How do you grip a protein surface where greasy side chains and charges sit side by side? This site on TusC, a sulfurtransferase complex subunit from the Asgard group, posed that problem: its helices carried a hydrophobic patch, with several acidic residues and a few basic ones nearby.

Target sequence: MENYEKQVVICLIQPPIGTLFPVEGLRMTVALSGDMEPVTVAMDDGVYAFLKGCDRTMYQEHFNFIKEIDLEILVDKRALDERGLTADDLIEGVEVKEHEEIHKLLSSVDVVIPF

Starting nanobody: QVQLVESGGGLVQAGGSLRLSCAASGSSGRFNYMGWYRQAPGKQREVVATSSIRGSTFYADSVKGRFTISRDNDKNTVDLQMNNLKPEDTADYYCRAALIYYDGDITDYWGQGTQVTVSS

Backbone model:
């Protein structure tokens, strides 16, 4: 009988300034990467974690590792539009997706863990 | 106690090939990730390729299609086949092995490095 690997999304919804939620979210992505292939999604205020010019010192190591092992970091286009941002405002290493694609992903996975 | 030993570096002409090998010793378990990094004189160390214990691989854009990473989980080895080498590939190449803990901490082990020189 085959064991199925769980599909997990780590969803960043809170901003990086004044909180540790983006730090804890990316640490969770790294922690899960040992056993599965988690996807990180930024939506709502979580999109600010990847803004050019943002101080990422607290989570830069984990961000780098996530990209070095080829795990996905997706950013919700609707969240960017609502905040007057575009893909050009984001650092390299993240991929902007239409909100419908994000919603479909969140509806299809076994677990969504918000931060 | 954990030691990583690289081998296979050397001098090669542009267009040539080399195979780097890395063996890890002193660990009773397998590493979550093993990979190859490089550092040219005066530059920062950069990732070249990584391989997960589950078989996923990553390649830097500058080496895609030319380099192939492979690992043997039973022997705790990771190899890098480098084809169509260019002078820009000249660097010290380092093996990395990483353990990932449930709290998100990452423990890295690094080898001493092996020099690759590509002459034009």
């Amino acid at each position: 009988m085959e064991n199925y690997e769980k599909q997990v999304v780590i969803c960043l919804i809170q901003p990086p300034i004044g909180t540790l939620f983006p730090v804890e979210g990316l640490r969770m992505t790294v922690a899960l990467s040992g056993d599965m292939e988690p996807v990180t999604v930024a939506m709502d205020d979580g999109v600010y974690a990847f803004l050019k010019g943002c101080d990422r010192t607290m989570y830069q190591e984990h961000f780098n590792f996530i990209k070095e092992i080829d795990l996905e970091i997706l950013v919700d286009k609707r969240a960017l539009d609502e905040r007057g941002l575009t893909a050009d405002d984001l650092i390299e290493g993240v991929e902007v997706k239409e909100h419908e694609e994000i919603h479909k992903l969140l509806s299809s996975v076994d677990v969504v863990i918000p931060f | 106690q954990v030691q990583l030993v690289e081998s296979g570096g050397g001098l090669v002409q542009a267009g040539g090939s080399l195979r780097l090998s890395c063996a890890a010793s002193g660990s009773s378990g397998r590493f979550n990730y093993m990979g190859w990094y490089r550092q040219a004189p005066g530059k920062q160390r950069e990732v070249v390729a990584t391989s997960s214990i589950r078989g996923s691989t990553f390649y830097a854009d500058s080496v895609k299609g030319r380099f192939t990473i492979s690992r043997d989980n039973d022997k705790n080895t990771v190899d890098l086949q480098m084809n169509n080498l260019k002078p820009e590939d000249t660097a010290d190449y380092y093996c990395r092995a990483a353990l990932i803990y449930y709290d998100g901490d990452i423990t890295d082990y690094w080898g001493q490095g092996t020099q690759v020189t590509v002459s034009s």

Every structure and every verdict on binding here came from computation, with no experiment behind it. Residues are numbered sequentially along each chain, without an antibody numbering scheme.

At the start, the binder's CDR3 covered target Val30 and Phe65, CDR1 reached Phe65 and Ile69, and CDR2 faced the acidic loops. A script chose the edits, and each variant was compared with the template, meaning the best design so far. Edits always refer to the binder.

## Variant 1: R54Y, G104Q

With R54Y in CDR2 and G104Q in CDR3, the nanobody was expected to be a much weaker binder. Its Arg54 had formed a salt bridge with target Glu5 and leaned on Asp35, while its Gly104 backbone had hydrogen-bonded to target His62. The variant could not be placed reliably, so either the lost charge or the added bulk might have been responsible.

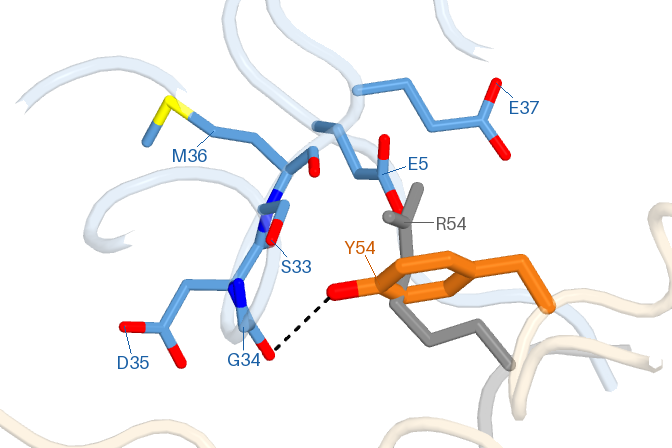
R54Y near target Glu5, Asp35 and Glu37, with the old side chain in gray, the new one in orange and target residues in blue. Only one of the repeated predictions is pictured each time, with dashes for its possible hydrogen bonds; the discussion ignores those that don't recur across predictions.

## Variant 2: N32V, I100V, Y102R, D108N

N32V, I100V, Y102R and D108N together gave an expected stronger binder, which became the template. In CDR1, Asn32 had only grazed target Gly34, whereas valine settled against Ser33, Phe65 and Ile69. In CDR3, Val100 still met target Val30 and Phe65, and positions 102 and 108 stayed peripheral. Better coverage of the hydrophobic patch plausibly outweighed the hydrogen bonds lost by binder Tyr33 and Tyr37, though no edit was tested alone.

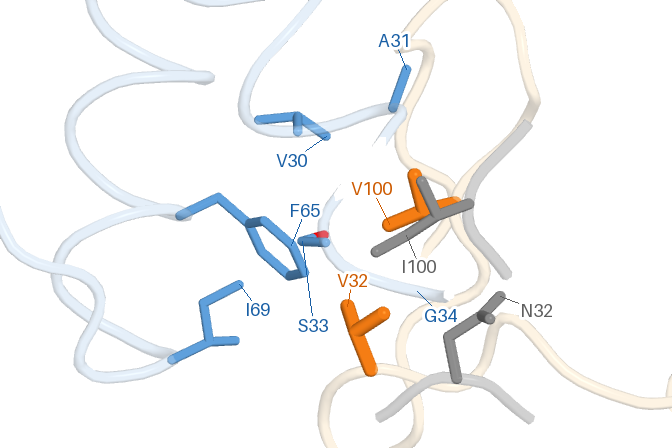
I100V and N32V beside target Val30, Ser33, Phe65 and Ile69.

## Variant 3: R30L, S52I, D103Q, G104V

Combining R30L, S52I, D103Q and G104V was expected to make a far weaker binder. In the template, Ser52 touched target Ile69, and the backbones of Asp103 and Gly104 bonded to target Arg27 and His62, respectively. No dependable complex emerged for the variant. Glycine permits backbone shapes that valine resists, so a distorted CDR3 was one possible cause.

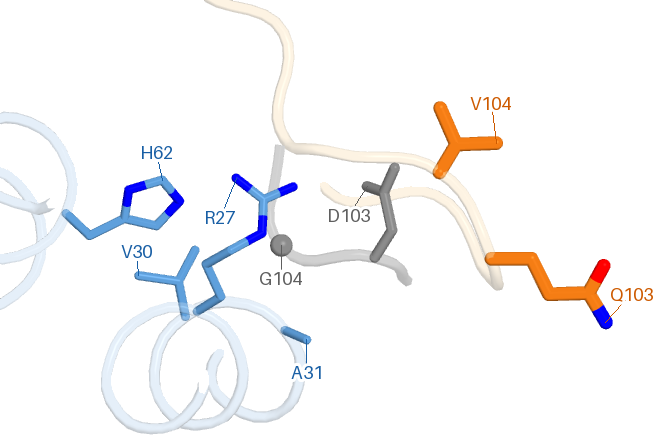
G104V and D103Q laid onto the template's pose, near target Arg27 and His62.

## Variant 4: R30S, Y33W

The CDR1 edits R30S and Y33W yielded an expected weaker binder. Serine gave up Arg30's faint contact with target Gly34 and Asp35. Tryptophan kept the tyrosine's contacts with target Phe65 and Ile69 but lost Glu68, and binder Val32 and Ser52 both came away from Ile69. The larger ring may have crowded its neighbours off the patch.

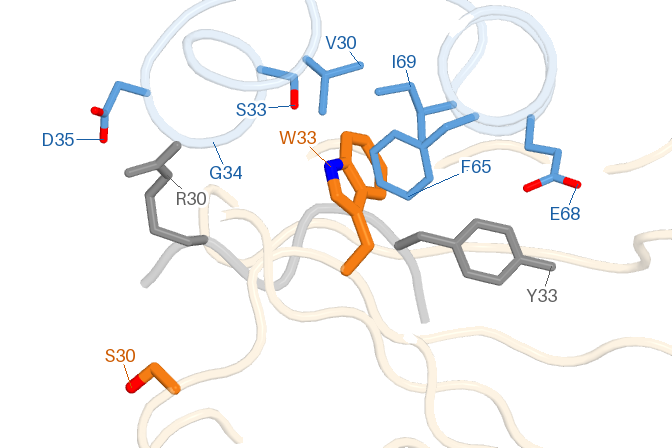
Y33W and R30S with target Gly34, Asp35, Phe65, Glu68 and Ile69.

## Variant 5: V32Q, Y33R, G104N, I106H

A variant carrying V32Q, Y33R, G104N and I106H was expected to be a much weaker binder. The template's Val32, Tyr33 and Ile106 had all rested on target Phe65, and their replacements had no trustworthy modelled position. Burying polar groups against a hydrophobic surface is costly, which could explain the result, although binder Gly104 had also been replaced again.

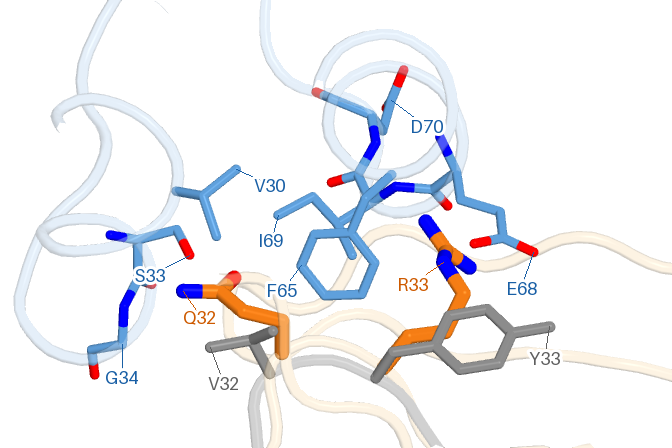
Y33R and V32Q overlaid on the template's pose, by target Phe65, Glu68 and Ile69.

## Variant 6: F58K

On its own, F58K in CDR2 produced an expected stronger binder and was carried forward. The template's phenylalanine had made no lasting contact. Lysine lay along target Asp70, formed a salt bridge with it and hydrogen-bonded to the backbone of Lys67. A long side chain with a positive tip apparently suited this acidic edge better than an idle ring.

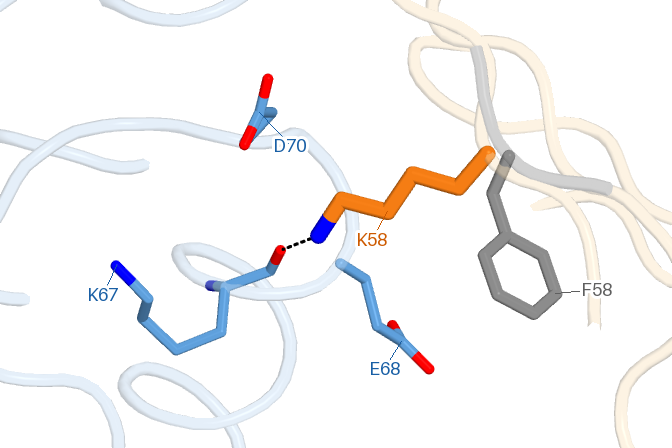
F58K next to target Lys67, Glu68 and Asp70.

## Variant 7: R54K

R54K left the nanobody an expected weaker binder. Arginine had paired with target Glu5 and Glu37, bonded to the Asp35 backbone and pressed against Met36 and Glu37. Lysine retained only the Glu5 salt bridge and the packing on Glu37. Since the charge was unchanged, arginine's broad, flat end and extra hydrogen-bond donors probably made the difference.

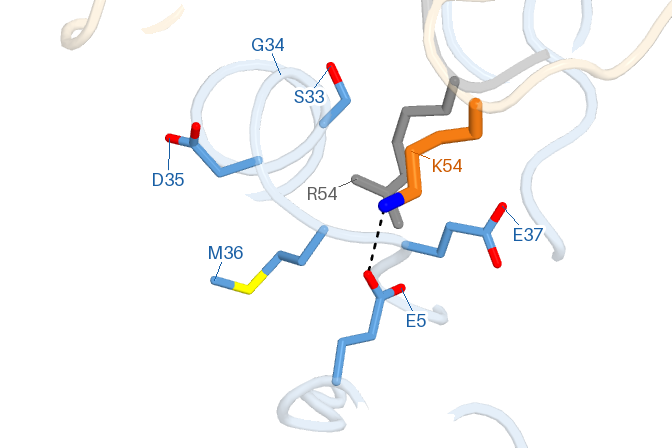
R54K among target Glu5, Asp35, Met36 and Glu37.

## Variant 8: K58F, D105E

Pairing K58F with D105E was expected to give a weaker binder. Glutamate at CDR3 position 105 preserved the salt bridge to target Arg27, but restoring Phe58 removed the links to target Lys67 and Asp70. Variant 6 had isolated the opposite swap, which made the loss of lysine the likelier cause.

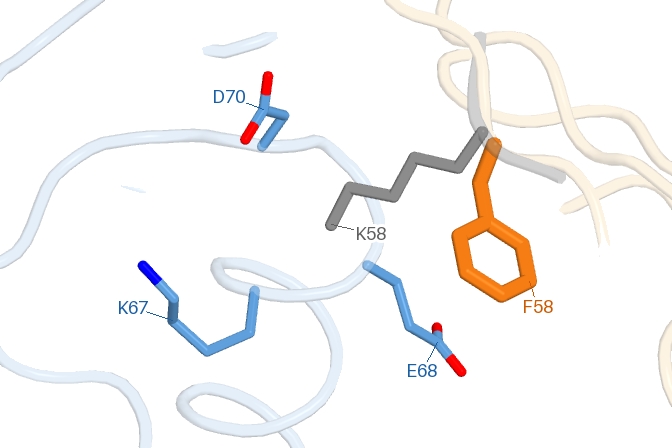
K58F facing target Lys67, Glu68 and Asp70.

## Variant 9: V32I, R96Y

After V32I and R96Y, the expectation was a weaker binder. Ile32, despite its extra carbon, held target Phe65 but no longer reached Ile69. In CDR3, Tyr96 found no steady partner where arginine had formed a salt bridge with target Glu68. Binder Tyr33 and Lys58 gained hydrogen bonds to that glutamate, apparently too little to compensate.

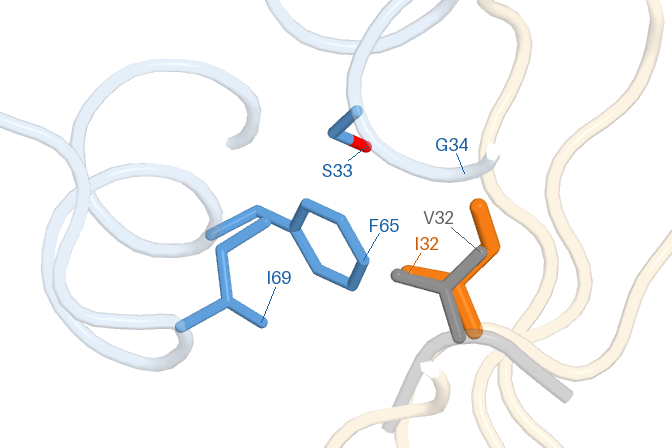
V32I alongside target Phe65 and Ile69.

## Variant 10: R30T, R54G

R30T with R54G was expected to be a weaker binder. In this template, Arg30 bonded to the backbone of target Gly34 and paired with Asp35, while Arg54 engaged target Glu5 and the stretch from Asp35 to Glu37. Threonine and glycine hardly reached the surface, suggesting that the shorter residues left this acidic region poorly covered.

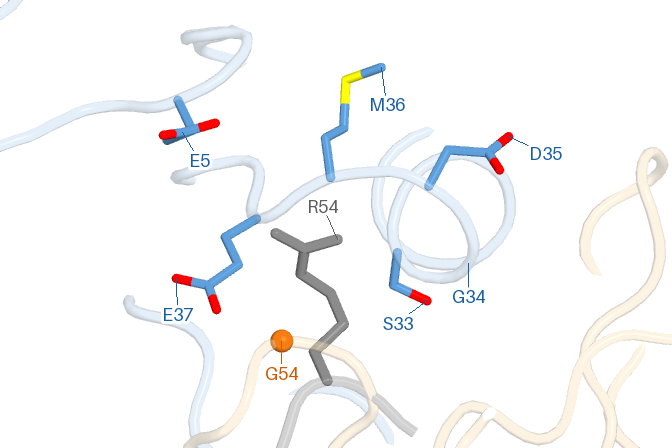
R54G opposite target Glu5, Asp35, Met36 and Glu37.

## Variant 11: S56L, I106L

With S56L and I106L, binding was expected to be about the same, and the template stayed. In CDR2, Leu56 traded a hydrogen bond to target Asp70 for packing against Ile69 and Asp70. In CDR3, Leu106 kept target Glu61, His62 and Phe65 but let go of Val30. Other contacts shifted both ways, and the gains and losses seemed to cancel.

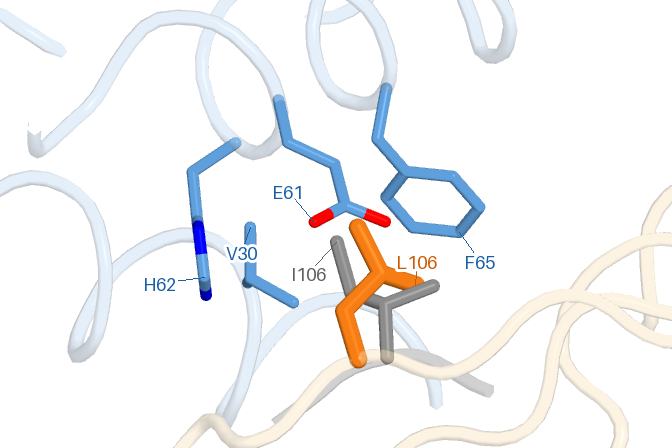
I106L with target Val30, Glu61, His62 and Phe65.

## Variant 12: R54F, Y101S

R54F and Y101S made an expected stronger binder, and both entered the template. Phe54 surrendered arginine's salt bridges but spread across target Ser33, Met36, Glu37, Ile69 and Leu71. Binder position 101 only brushed target Ala31 before and after. That pointed to the ring without proving it: broad nonpolar packing could apparently stand in for charge pairs, which are often worth little when exposed to water.

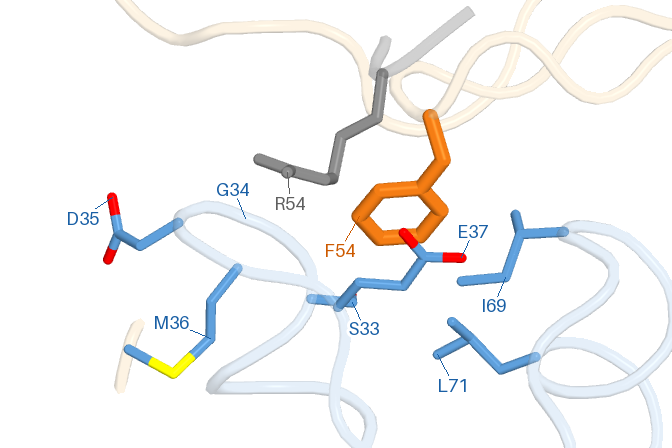
R54F amid target Ser33, Met36, Glu37, Ile69 and Leu71.

## Variant 13: F54N, G104D

Introducing F54N and G104D gave what was expected to be a far weaker binder. The small, polar asparagine replaced the ring lying on target Met36 and its neighbours, and aspartate replaced the glycine bonded to target His62. No reliable arrangement was found, as with each earlier replacement of binder Gly104, though either edit could have contributed.

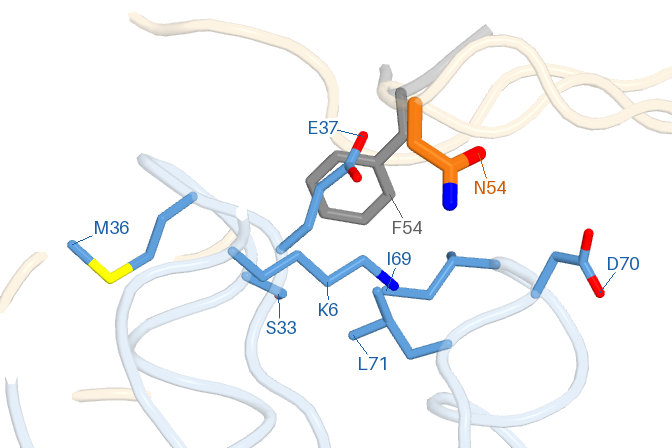
F54N near target Met36, Glu37, Ile69 and Leu71.

## Variant 14: Y33L, I53L

The variant with Y33L and I53L was expected to be a stronger binder and took over as template. Leu33 met target Phe65, Glu68 and Ile69 just as tyrosine had, so those contacts needed no ring. Leu53 rested on target Gly34, where isoleucine had merely skimmed Ser33. Meanwhile, binder Phe54 gained target Asp35 but lost Ser33, Ile69 and Leu71, so the contacts alone did not clearly explain the gain.

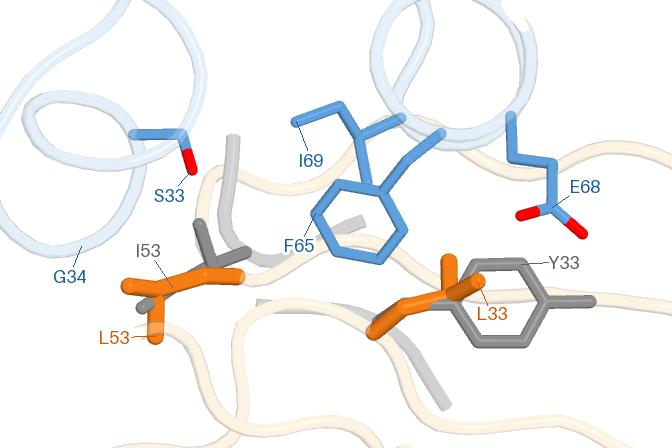
Y33L and I53L beside target Ser33, Gly34, Phe65, Glu68 and Ile69.

## Variant 15: L33G, F54R, S101G, D105E

Together, L33G, F54R, S101G and D105E were expected to make a much weaker binder. Gly33 scarcely reached target Phe65 and Ile69, which leucine had covered. Arg54 formed a salt bridge with target Glu37 but lacked the ring's packing on Asp35 and Met36, while binder positions 101 and 105 kept their contacts. Uncovering the hydrophobic patch was a likely cost, perhaps compounded by losing Phe54.

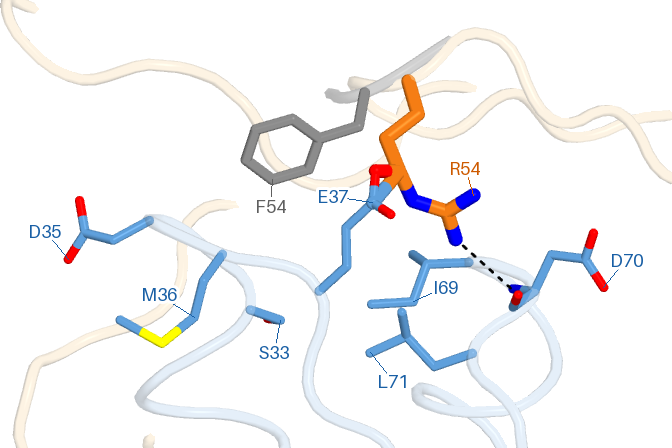
F54R by target Asp35, Met36 and Glu37.

## Variant 16: D103P, D105N

In CDR3, D103P and D105N resulted in an expected weaker binder. Pro103 kept the backbone hydrogen bond to target Arg27 and added packing against it. Neutral Asn105, however, lost the salt bridge to that arginine, and binder Ile106 slipped off target His62. Removing both negative charges beside a positive residue probably cost more than proline returned.

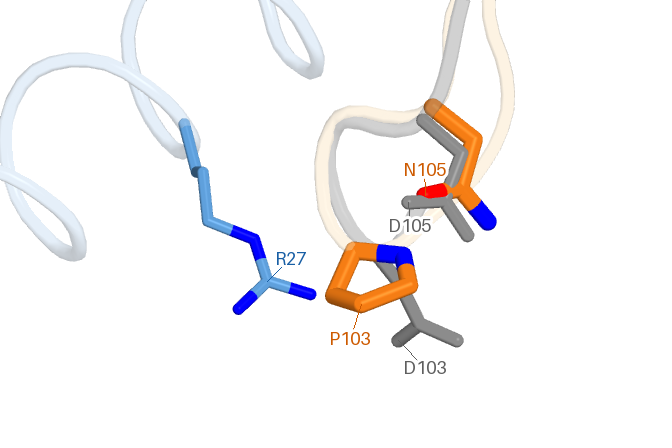
D103P and D105N around target Arg27.

## Variant 17: V32E, S101Y

V32E plus S101Y was expected to be a weaker binder. Glu32 still touched target Ser33 and Phe65 and bonded to the Gly34 backbone, but it lost Ile69, and binder Arg30 lost its own bond to Gly34. Position 101 remained marginal. A carboxylate was plausibly a poor match for a greasy patch with acidic surroundings.

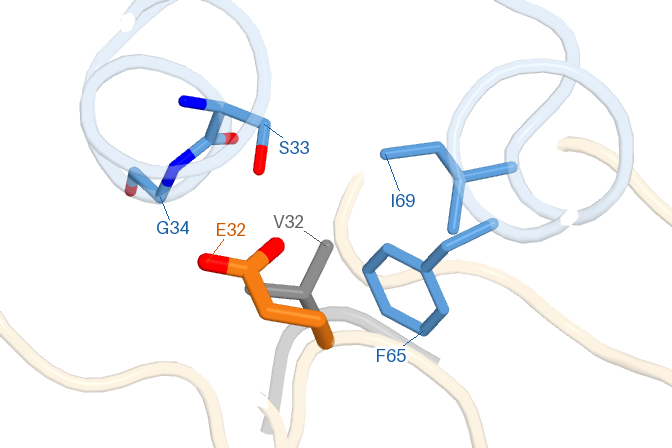
V32E with target Ser33, Gly34, Phe65 and Ile69.

## Variant 18: S52T, I106T

S52T and I106T led to an expected weaker binder. Thr52 touched target Ile69 as serine had. Thr106 kept only target Phe65, abandoning Val30, Glu61 and His62. Binder Gly104 also lost its bond to His62, and Leu33 came off Phe65. The shorter, more polar side chain at 106 may have loosened the surrounding interface.

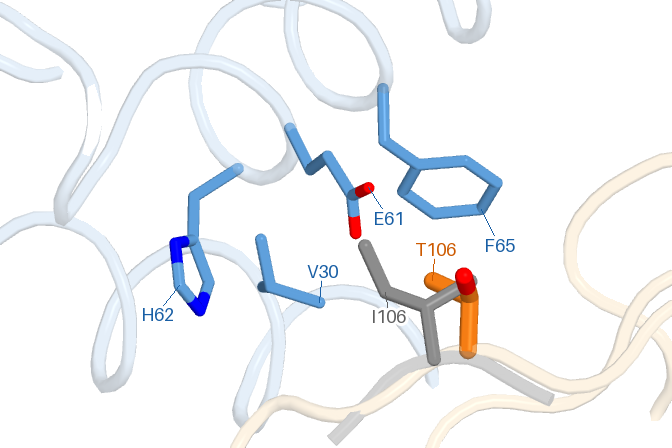
I106T opposite target Val30, Glu61, His62 and Phe65.

## The final design

The best design was variant 14, expected to be a much stronger binder than the starting nanobody. It carried N32V, Y33L, I53L, R54F, F58K, I100V, Y101S, Y102R and D108N, and its interface was modelled with confidence.

Final sequence: QVQLVESGGGLVQAGGSLRLSCAASGSSGRFVLMGWYRQAPGKQREVVATSSLFGSTKYADSVKGRFTISRDNDKNTVDLQMNNLKPEDTADYYCRAALVSRDGDITNYWGQGTQVTVSS

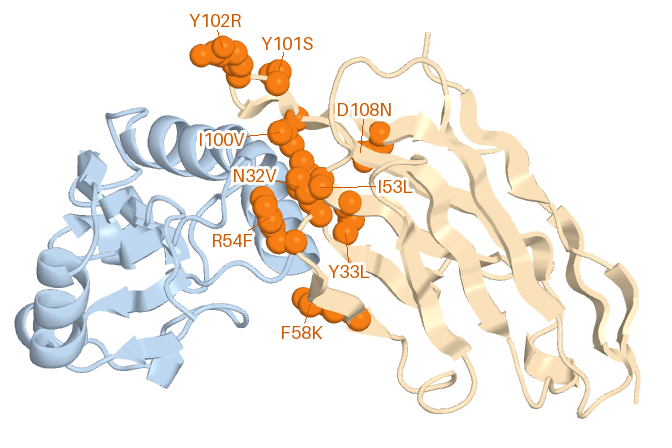
The whole final complex, with the target in pale blue, the binder in pale orange and side chains that differ from the start as orange spheres.

## What this target wants

The predictions favored medium-sized aliphatic side chains over target Val30, Phe65 and Ile69, supplied by binder Val32, Leu33, Val100 and Ile106. Next to them, binder Leu53 and Phe54 covered the target's stretch from Gly34 to Glu37. Position 54 seemed to reward broad contact more than charge alone: arginine outdid lysine, and the best designs carried phenylalanine.

Around that core, the favored designs matched charges, with binder Lys58 against target Asp70, binder Arg96 against target Glu68, and binder Asp105 against target Arg27. Only the lysine's benefit was isolated. They also kept binder Arg30 and Gly104, which hydrogen-bonded to target Gly34 and His62. Every variant that replaced this glycine lacked a reliable complex, although each had other edits too.

With the same caution about combined edits, the predictions argued against polar residues at binder positions 32 and 106, against glycine, arginine or tryptophan at 33, and against removing the charges at 58, 96 and 105.